The target was a type II toxin-antitoxin system RelE/ParE family toxin from Parabacteroides.

Target sequence: MVNARAIIWDEEVLQELEEIADFYDERNGNTRYSSYLLNKFRETIKQAVSFPLSGKATEYPHLRYLIAVPEYSLFYHYSDELITILVLWDNRRNQERLAYTLRNQDPQYLNEPTVPYEKQTSSTNVKD

Starting minibinder sequence: IKELERQGRFFERRLGIVAFFIALSAANLSGASAKQLKELQKKFAEYQVEYDKVMAELEKARAQ

The predicted pose of the binder on its target:
């Protein structure tokens, strides 16, 4: 028994999957690569749902990502009740646009946990 | 014929993607996801209608 969380997604993720598949189908004249990609996205989404903490951390406390293939990453938010598939990202695009895309998500997906955690120490203590 | 083949691939892909999200949502259904699942089921039905139309036209064109 493991179905504690519902799954929802941003409509843009569904649309992006459609556009990615259309792009490769038109470029290649067949569906071989788009079928491969969609299968990798399915596997990645299932992993995020089954193992939310297995994704790589971002600067946002409950926002994580998994790399589906080298070219595409899947960003999701998790809570006790819900997995939300937020962004499907082309890793070849400008990283400033990724930061902008994430920062402009609904604030509910970017908020700090209700219980404060210790501020992460990111610099070295060099002076004696 | 080529345009009809393109349209067929277009709707076939959408059916596959929507079917995956339907299956995923149904396996983990709660009150939070029920509305989105219903909308996906509607989208699947709409794509199915369009796909069937395209495939019927394609079959007719290839028979000529």
């Amino acid at each position: 028994m493991v179905n504690a969380r519902a799954i929802i997604w941003d409509e843009e993720v569904l649309q992006e999957l459609e556009e990615i598949a259309d792009f490769y189908d038109e470029r290649n004249g067949n569906t071989r690569y788009s079928s491969y990609l969609l299968n990798k996205f399915r596997e990645t989404i299932k992993q995020a749902v089954s193992f939310p903490l297995s994704g790589k951390a971002t600067e946002y406390p409950h926002l994580r990502y998994l790399i589906a293939v080298p070219e595409y990453s899947l960003f999701y938010h998790y809570s006790d009740e819900l997995i939300t598939i937020l962004v499907l990202w082309d890793n070849r695009r400008n990283q400033e646009r990724l930061a902008y895309t994430l920062r402009n998500q609904d604030p509910q997906y970017l908020n700090e946990p209700t219980v404060p955690y210790e501020k992460q120490t990111s610099s070295t203590n060099v002076k004696d | 014929i080529k345009e009809l083949e393109r349209q067929g691939r277009f709707f076939e892909r959408r059916l596959g993607i929507v079917a995956f999200f339907i299956a995923l949502s149904a396996a983990n259904l709660s009150g939070a996801s029920a509305k989105q699942l219903k909308e996906l089921q509607k989208k699947f039905a709409e794509y199915q209608v369009e796909y069937d139309k395209v495939m019927a036209e394609l079959e007719k064109a290839r028979a000529q």

All structures and outcomes described here were computed from predicted models of the binding interface, and none was measured.

## Mutant Ile17Gln

Ile17, in the binder's first helix, rested against target Leu17, Glu18 and Leu38. When it was replaced with glutamine, the parent sequence (the best design so far) was predicted to remain by far the better binder. The mutant could not be placed reliably on the target, probably because a polar amide suited the leucines poorly.

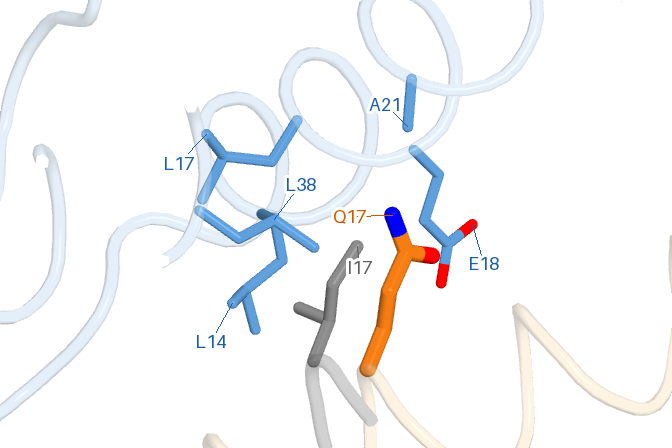
Ile17Gln near target Leu17, Glu18 and Leu38, with the old side chain gray, the new one orange and target residues blue. Dashes in these pictures mark polar contacts in a single prediction; the text follows the consensus of the predictions, so the two can differ.

## Mutant Ser30Ile

Isoleucine replaced Ser30, a binder loop residue that only grazed target Ala6. The mutant was predicted to perform far worse than the parent sequence and had no dependable binding position. So faint a contact did not explain this, although a branched side chain may have strained the loop.

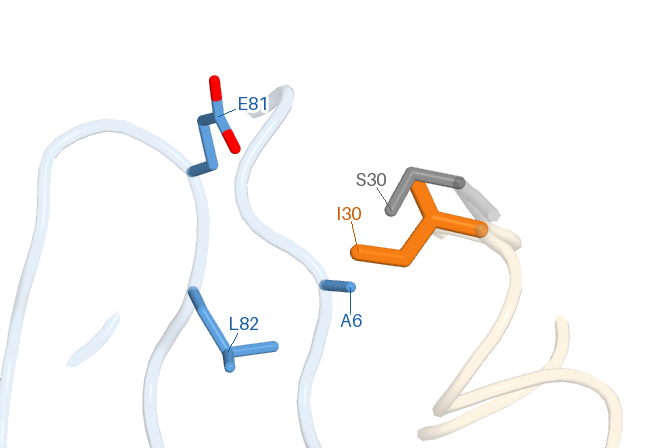
Ser30Ile beside target Ala6, Glu81 and Leu82.

## Mutant Arg14Tyr

Binder Arg14, in the first helix, formed salt bridges with target Glu18 and Asp22. Once tyrosine was introduced, the design became a far weaker binder in the prediction. Its placement was uncertain, plausibly because a neutral ring could not supply the charge pairing.

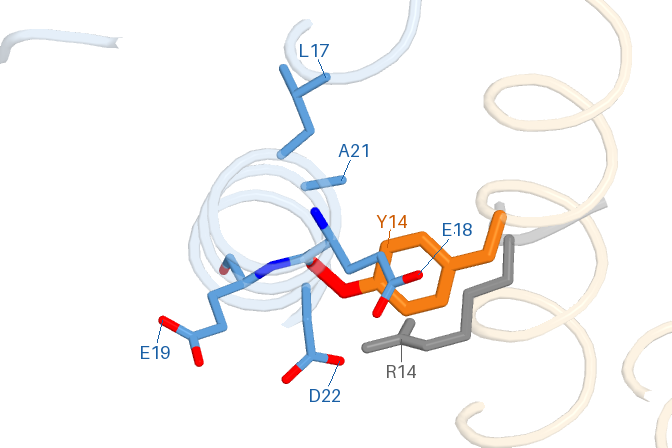
Arg14Tyr with target residues including Glu18 and Asp22.

## Mutant Ser33Ala

Ser33, in the binder's second helix, brushed target Ile7 and Ile8. With alanine in place, predicted binding was weaker than for the parent sequence. No reliable complex emerged, and the serine's marginal contacts offered no clear reason.

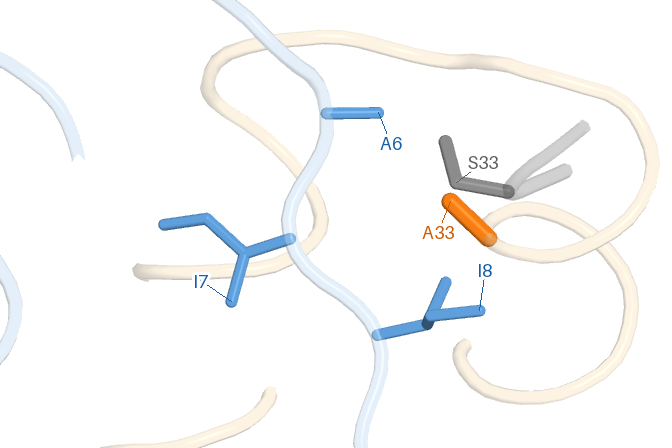
Ser33Ala beside target Ala6, Ile7 and Ile8.

## Mutant Glu39Tyr

Tyrosine replaced Glu39, a second-helix binder residue without lasting target contact. The mutant was predicted to match the parent sequence, which was retained. Tyrosine also stayed unengaged, suggesting a position of little importance to the interface, although some packing shifted elsewhere.

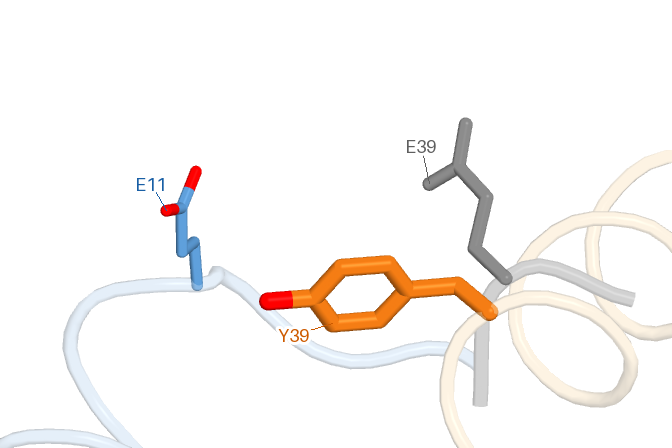
Glu39Tyr with target Glu11.

## Mutant Arg13Ser/Ala32Glu

Arg13Ser and Ala32Glu were made together. Binder Arg13, in the first helix, formed a salt bridge with target Asp25, lay against Ala21 and Leu38, and hydrogen-bonded to Ser34, Ser35 and the Thr31 backbone. Binder Ala32, in the second helix, skimmed target Ile8 and Leu82.

The mutant performed better in the prediction and became the parent sequence. Ser13 hydrogen-bonded to target Asp25, Glu32 settled against target Ile8, and binder Arg9 reached target Gly29 and Asn30. A smaller residue at position 13 may have let the helix sit more comfortably, but neither replacement could be credited alone.

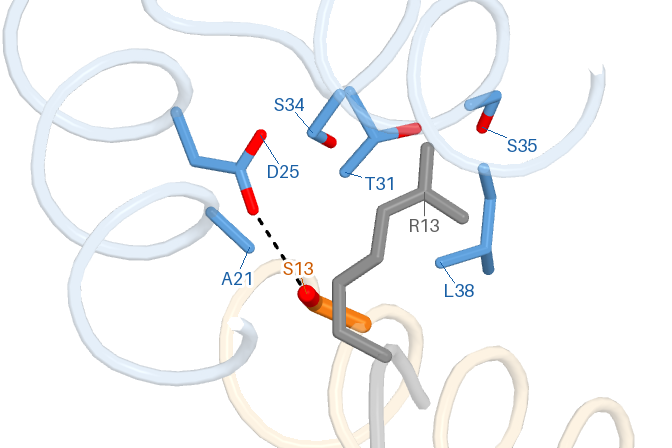
Arg13Ser with target residues including Asp25, Thr31, Ser34 and Ser35.

## Mutant Phe20Met

Phe20, in the binder's first helix, touched target Leu17, Leu38, Phe41, Arg42 and Ile45. Once methionine was introduced, predicted binding became tighter, and the replacement was carried forward. Met20 kept only target Leu38 and Arg42, while binder Phe10 met target Asp22 and binder Glu12 hydrogen-bonded to target Thr31. A flexible hydrophobic chain perhaps allowed a better fit along the helix.

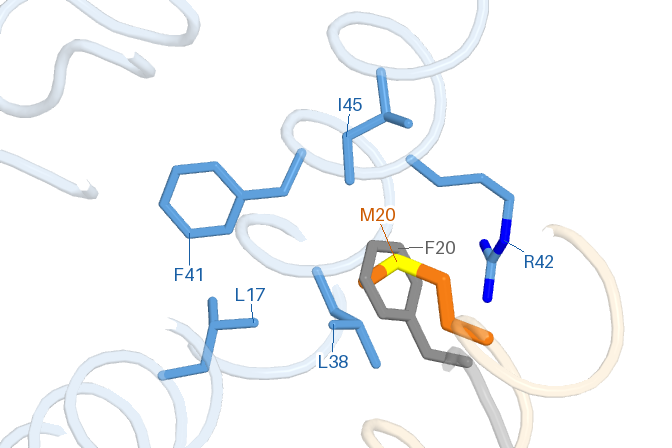
Phe20Met among target Leu17, Leu38, Phe41, Arg42 and Ile45.

## Mutant Ile17Phe

Binder Ile17 still lay against target Leu17, Glu18 and Leu38. With phenylalanine in place, modelled binding was far weaker than for the parent sequence, and no trustworthy arrangement was found. Taken with the glutamine result, this suggested that the site required isoleucine's compact shape as well as its hydrophobicity.

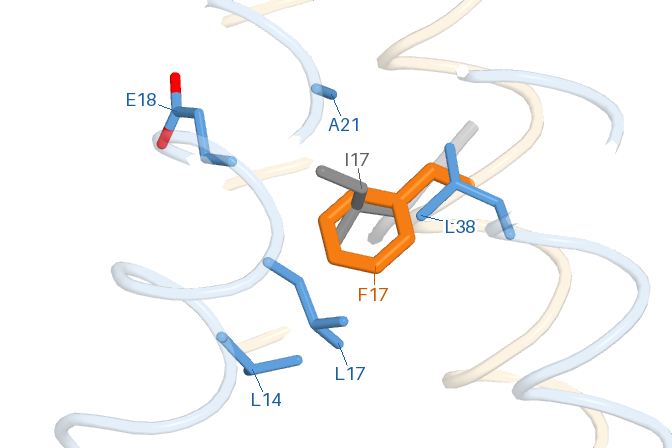
Ile17Phe near target Leu17, Glu18 and Leu38.

## Mutant Asn28Met

Methionine replaced binder Asn28, a loop residue touching target Ala4. The parent sequence was predicted to remain much the better binder. Met28 made no persistent target contact. Asparagine can adopt backbone angles that most residues disfavor, so the loop's shape may also have suffered.

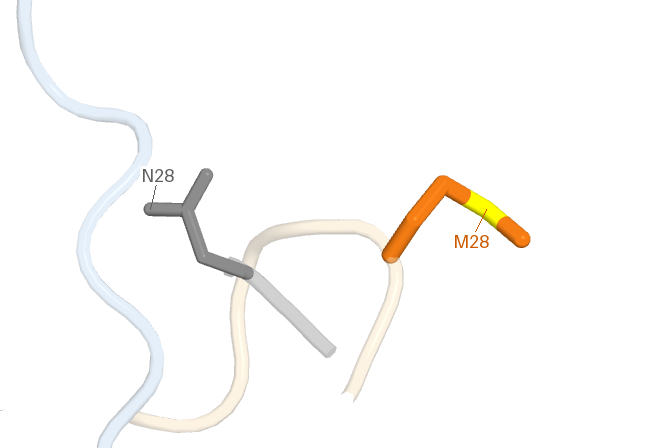
Asn28Met, with the old binder laid onto the new pose and no target residue near enough to draw.

## Mutant Arg14Ile

Isoleucine replaced binder Arg14, the salt-bridge partner of target Glu18 and Asp22. The mutant was computed to perform far worse than the parent sequence and could not be positioned with confidence. Aromatic and aliphatic replacements had now both fared badly, pointing to a need for positive charge.

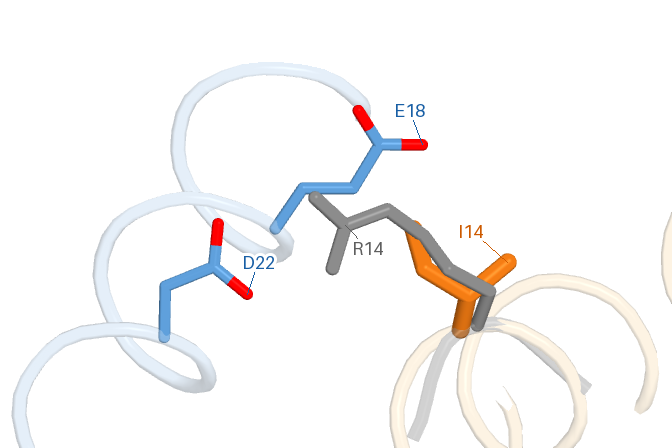
Arg14Ile laid onto the earlier design's pose, with target Glu18 and Asp22.

## Mutant Ser13Lys

Binder Ser13 hydrogen-bonded to target Asp25 and Ser34. Once lysine was introduced, the design became a weaker predicted binder. Lys13 touched target Ala21 and Thr31 and bonded to Ser34 and Ser35, much as arginine had. However, binder Arg9 lost target Gly29 and Asn30, and binder Glu12 lost its bond to target Thr31. A long side chain here seemed to hold its neighbors away from the target loop.

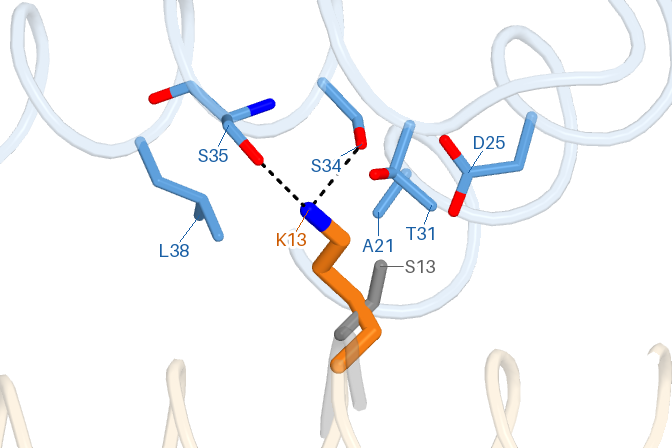
Ser13Lys near target Ala21, Asp25, Thr31, Ser34 and Ser35.

## Mutant Phe21Arg/Glu32Arg

Binder Phe21, in the first helix, lay against target Trp9, Leu14 and Leu17, and binder Glu32 against target Ile8. With arginine at both positions, predicted binding was far weaker than for the parent sequence. The binder sat differently: Arg21 touched target Leu14 and Gln15 and paired with Glu18, while Arg32 had no stable partner. Charge in a hydrophobic patch was a likely cause, though neither replacement was tested alone.

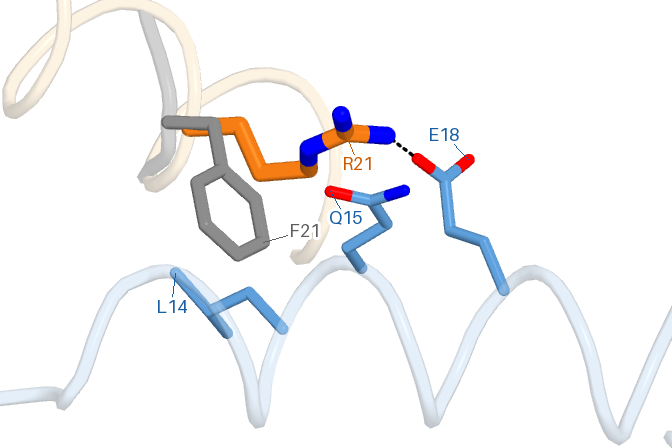
Phe21Arg with target Leu14, Gln15 and Glu18, the old binder laid onto the new pose.

## Mutant Arg6Leu

Leucine replaced Arg6, a first-helix binder residue that scarcely reached target Glu26. The parent sequence remained the better binder in the prediction. Leu6 made no sustained contact, although binder Asn28 gained a hydrogen bond to the backbone of target Ala4. Arginine may have offered longer-range attraction to the acidic surface.

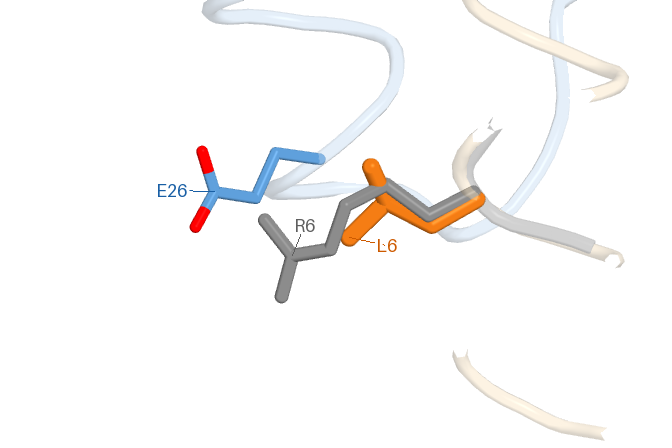
Arg6Leu with target Glu26.

## Mutant Leu24Val

Valine replaced Leu24, which touched target Ile7, Ile45 and Lys46 from the binder's first helix. Predicted performance was on par with the parent sequence, and leucine was kept. Val24 lost target Lys46 but retained the isoleucines, which were probably the contacts that mattered.

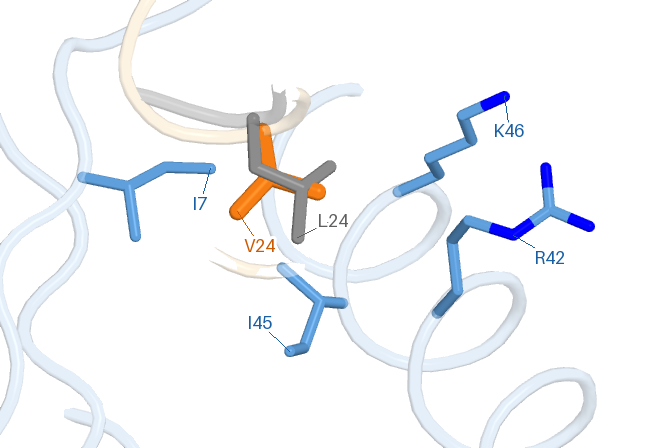
Leu24Val among target Ile7, Arg42, Ile45 and Lys46.

## Mutant Ser25Thr

Ser25, in the binder's first helix, made glancing contact with target Ile7 and Trp9. Once threonine was introduced, the design became a tighter predicted binder and the new parent sequence. Thr25 hydrogen-bonded to target Trp9, and binder Tyr47 to target Glu18. The added methyl group may have held the hydroxyl in a useful orientation.

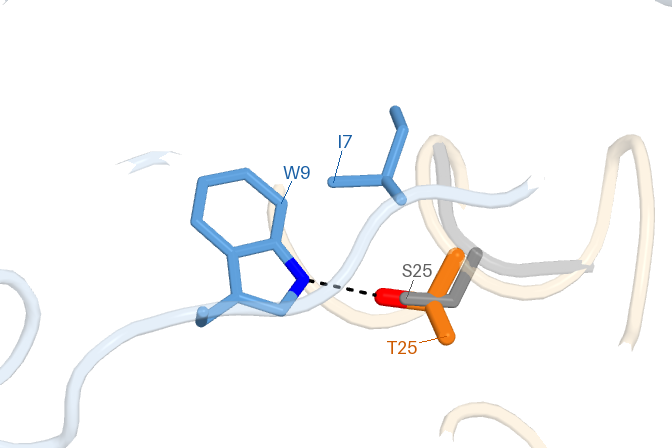
Ser25Thr beside target Ile7 and Trp9.

## Mutant Lys43Tyr

Lys43, in the binder's second helix, leaned on target Leu14. With tyrosine in place, predicted binding was about the same, and the parent sequence stood. Tyr43 also touched target Leu14, so either side chain apparently offered enough nonpolar surface. Elsewhere, binder Glu12 and Ser13 lost hydrogen bonds to target Thr31 and Ser34, respectively.

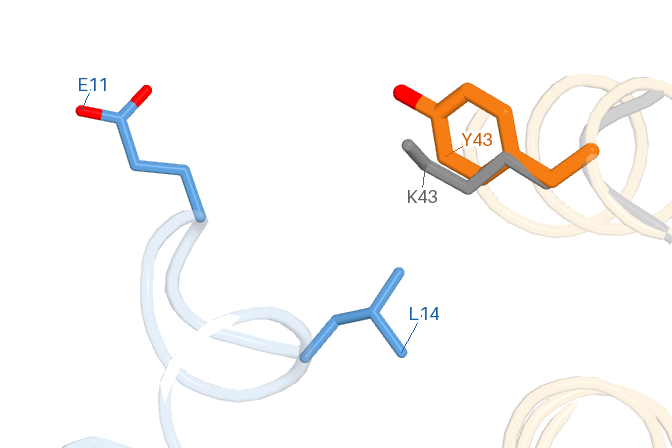
Lys43Tyr beside target Glu11 and Leu14.

## Mutant Phe21Met

Methionine replaced binder Phe21, which now touched target Trp9, Val13, Leu14 and Leu17. The mutant was predicted to outperform the parent sequence and took its place. Met21 retained target Trp9 and Leu14, and binder Asn28 gained target Ala6. As at position 20, a pliable hydrophobic chain appeared to fit better than a rigid ring, despite touching less of the target.

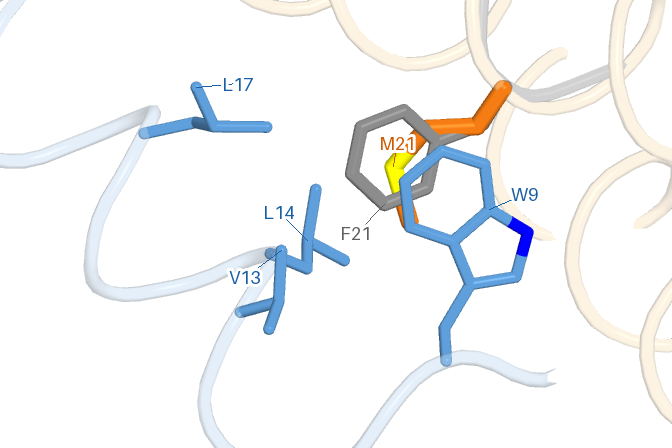
Phe21Met among target Trp9, Val13, Leu14 and Leu17.

## Mutant Ala27Asp

Aspartate replaced Ala27, which had no consistent target contact at the end of the binder's first helix. The mutant was predicted to perform on par with the parent sequence and was not kept. Asp27 only grazed target Asn3, probably too lightly to help, and binder Asn28 lost target Ala6.

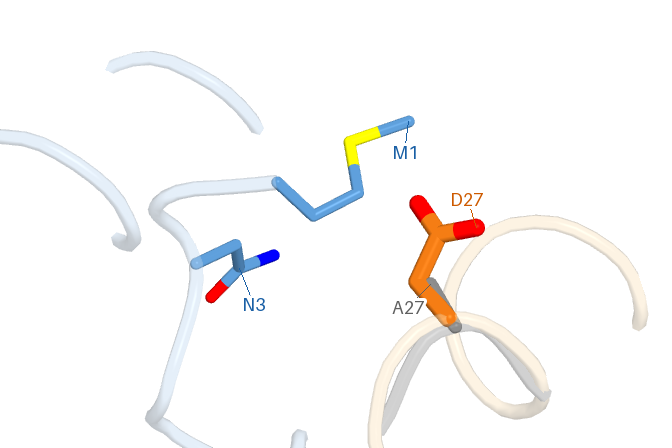
Ala27Asp with target Met1 and Asn3.

## Mutant Thr25Ala/Glu32Ile

Binder Thr25 hydrogen-bonded to target Trp9, and binder Glu32 rested on target Ile8. With Thr25Ala and Glu32Ile in place, predicted binding was far weaker than for the parent sequence. Ala25 merely brushed target Trp9, whereas Ile32 still met target Ile8. The lost hydrogen bond was a plausible cause, but its effect could not be separated from that of Glu32Ile.

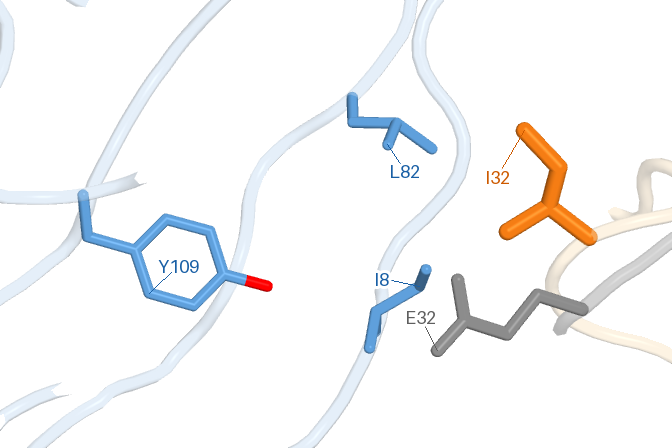
Glu32Ile with target Ile8, Leu82 and Tyr109.

## The resulting design and the target's preferences

The best design carried Arg13Ser, Phe20Met, Phe21Met, Ser25Thr and Ala32Glu, and was predicted to bind far better than the starting sequence.

Final sequence: IKELERQGRFFESRLGIVAMMIALTAANLSGESAKQLKELQKKFAEYQVEYDKVMAELEKARAQ

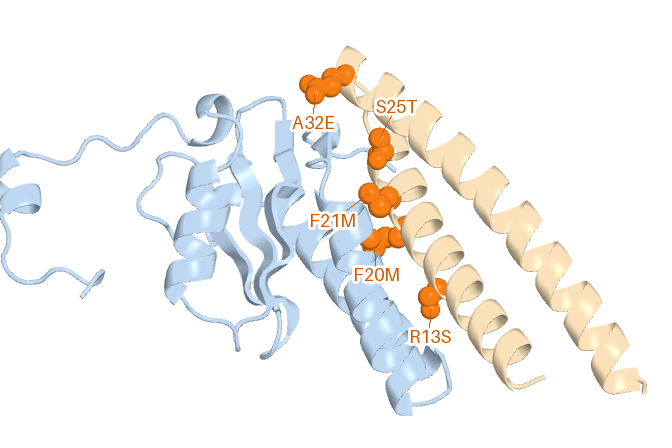
The final complex, with the target pale blue, the binder pale orange and side chains that differ from the start as orange spheres.

The predictions favored a hydrophobic, nonaromatic core on the binder's first helix: isoleucine at 17, methionine at 20 and 21, and leucine or valine at 24. This core faced target Trp9, Leu14, Leu17, Leu38 and Ile45.

Around it, they favored binder Arg14 opposite target Glu18 and Asp22, a small polar residue at 13 near target Asp25, and threonine at 25 bonded to target Trp9. In the second helix, binder Glu32 and Gln36 engaged the target strand at Ile8 and Trp9, and binder Tyr47 bonded to target Glu18, although positions 36 and 47 were never varied. Binder positions 27, 39 and 43 tolerated the replacements tried.

The predictions weighed against removing the binder's positive charge at 6 or 14, placing a polar or aromatic residue at 17, or using a long basic one at 13 and probably at 21. They also favored keeping binder Ser33 and avoiding larger hydrophobic side chains at loop positions 28 and 30.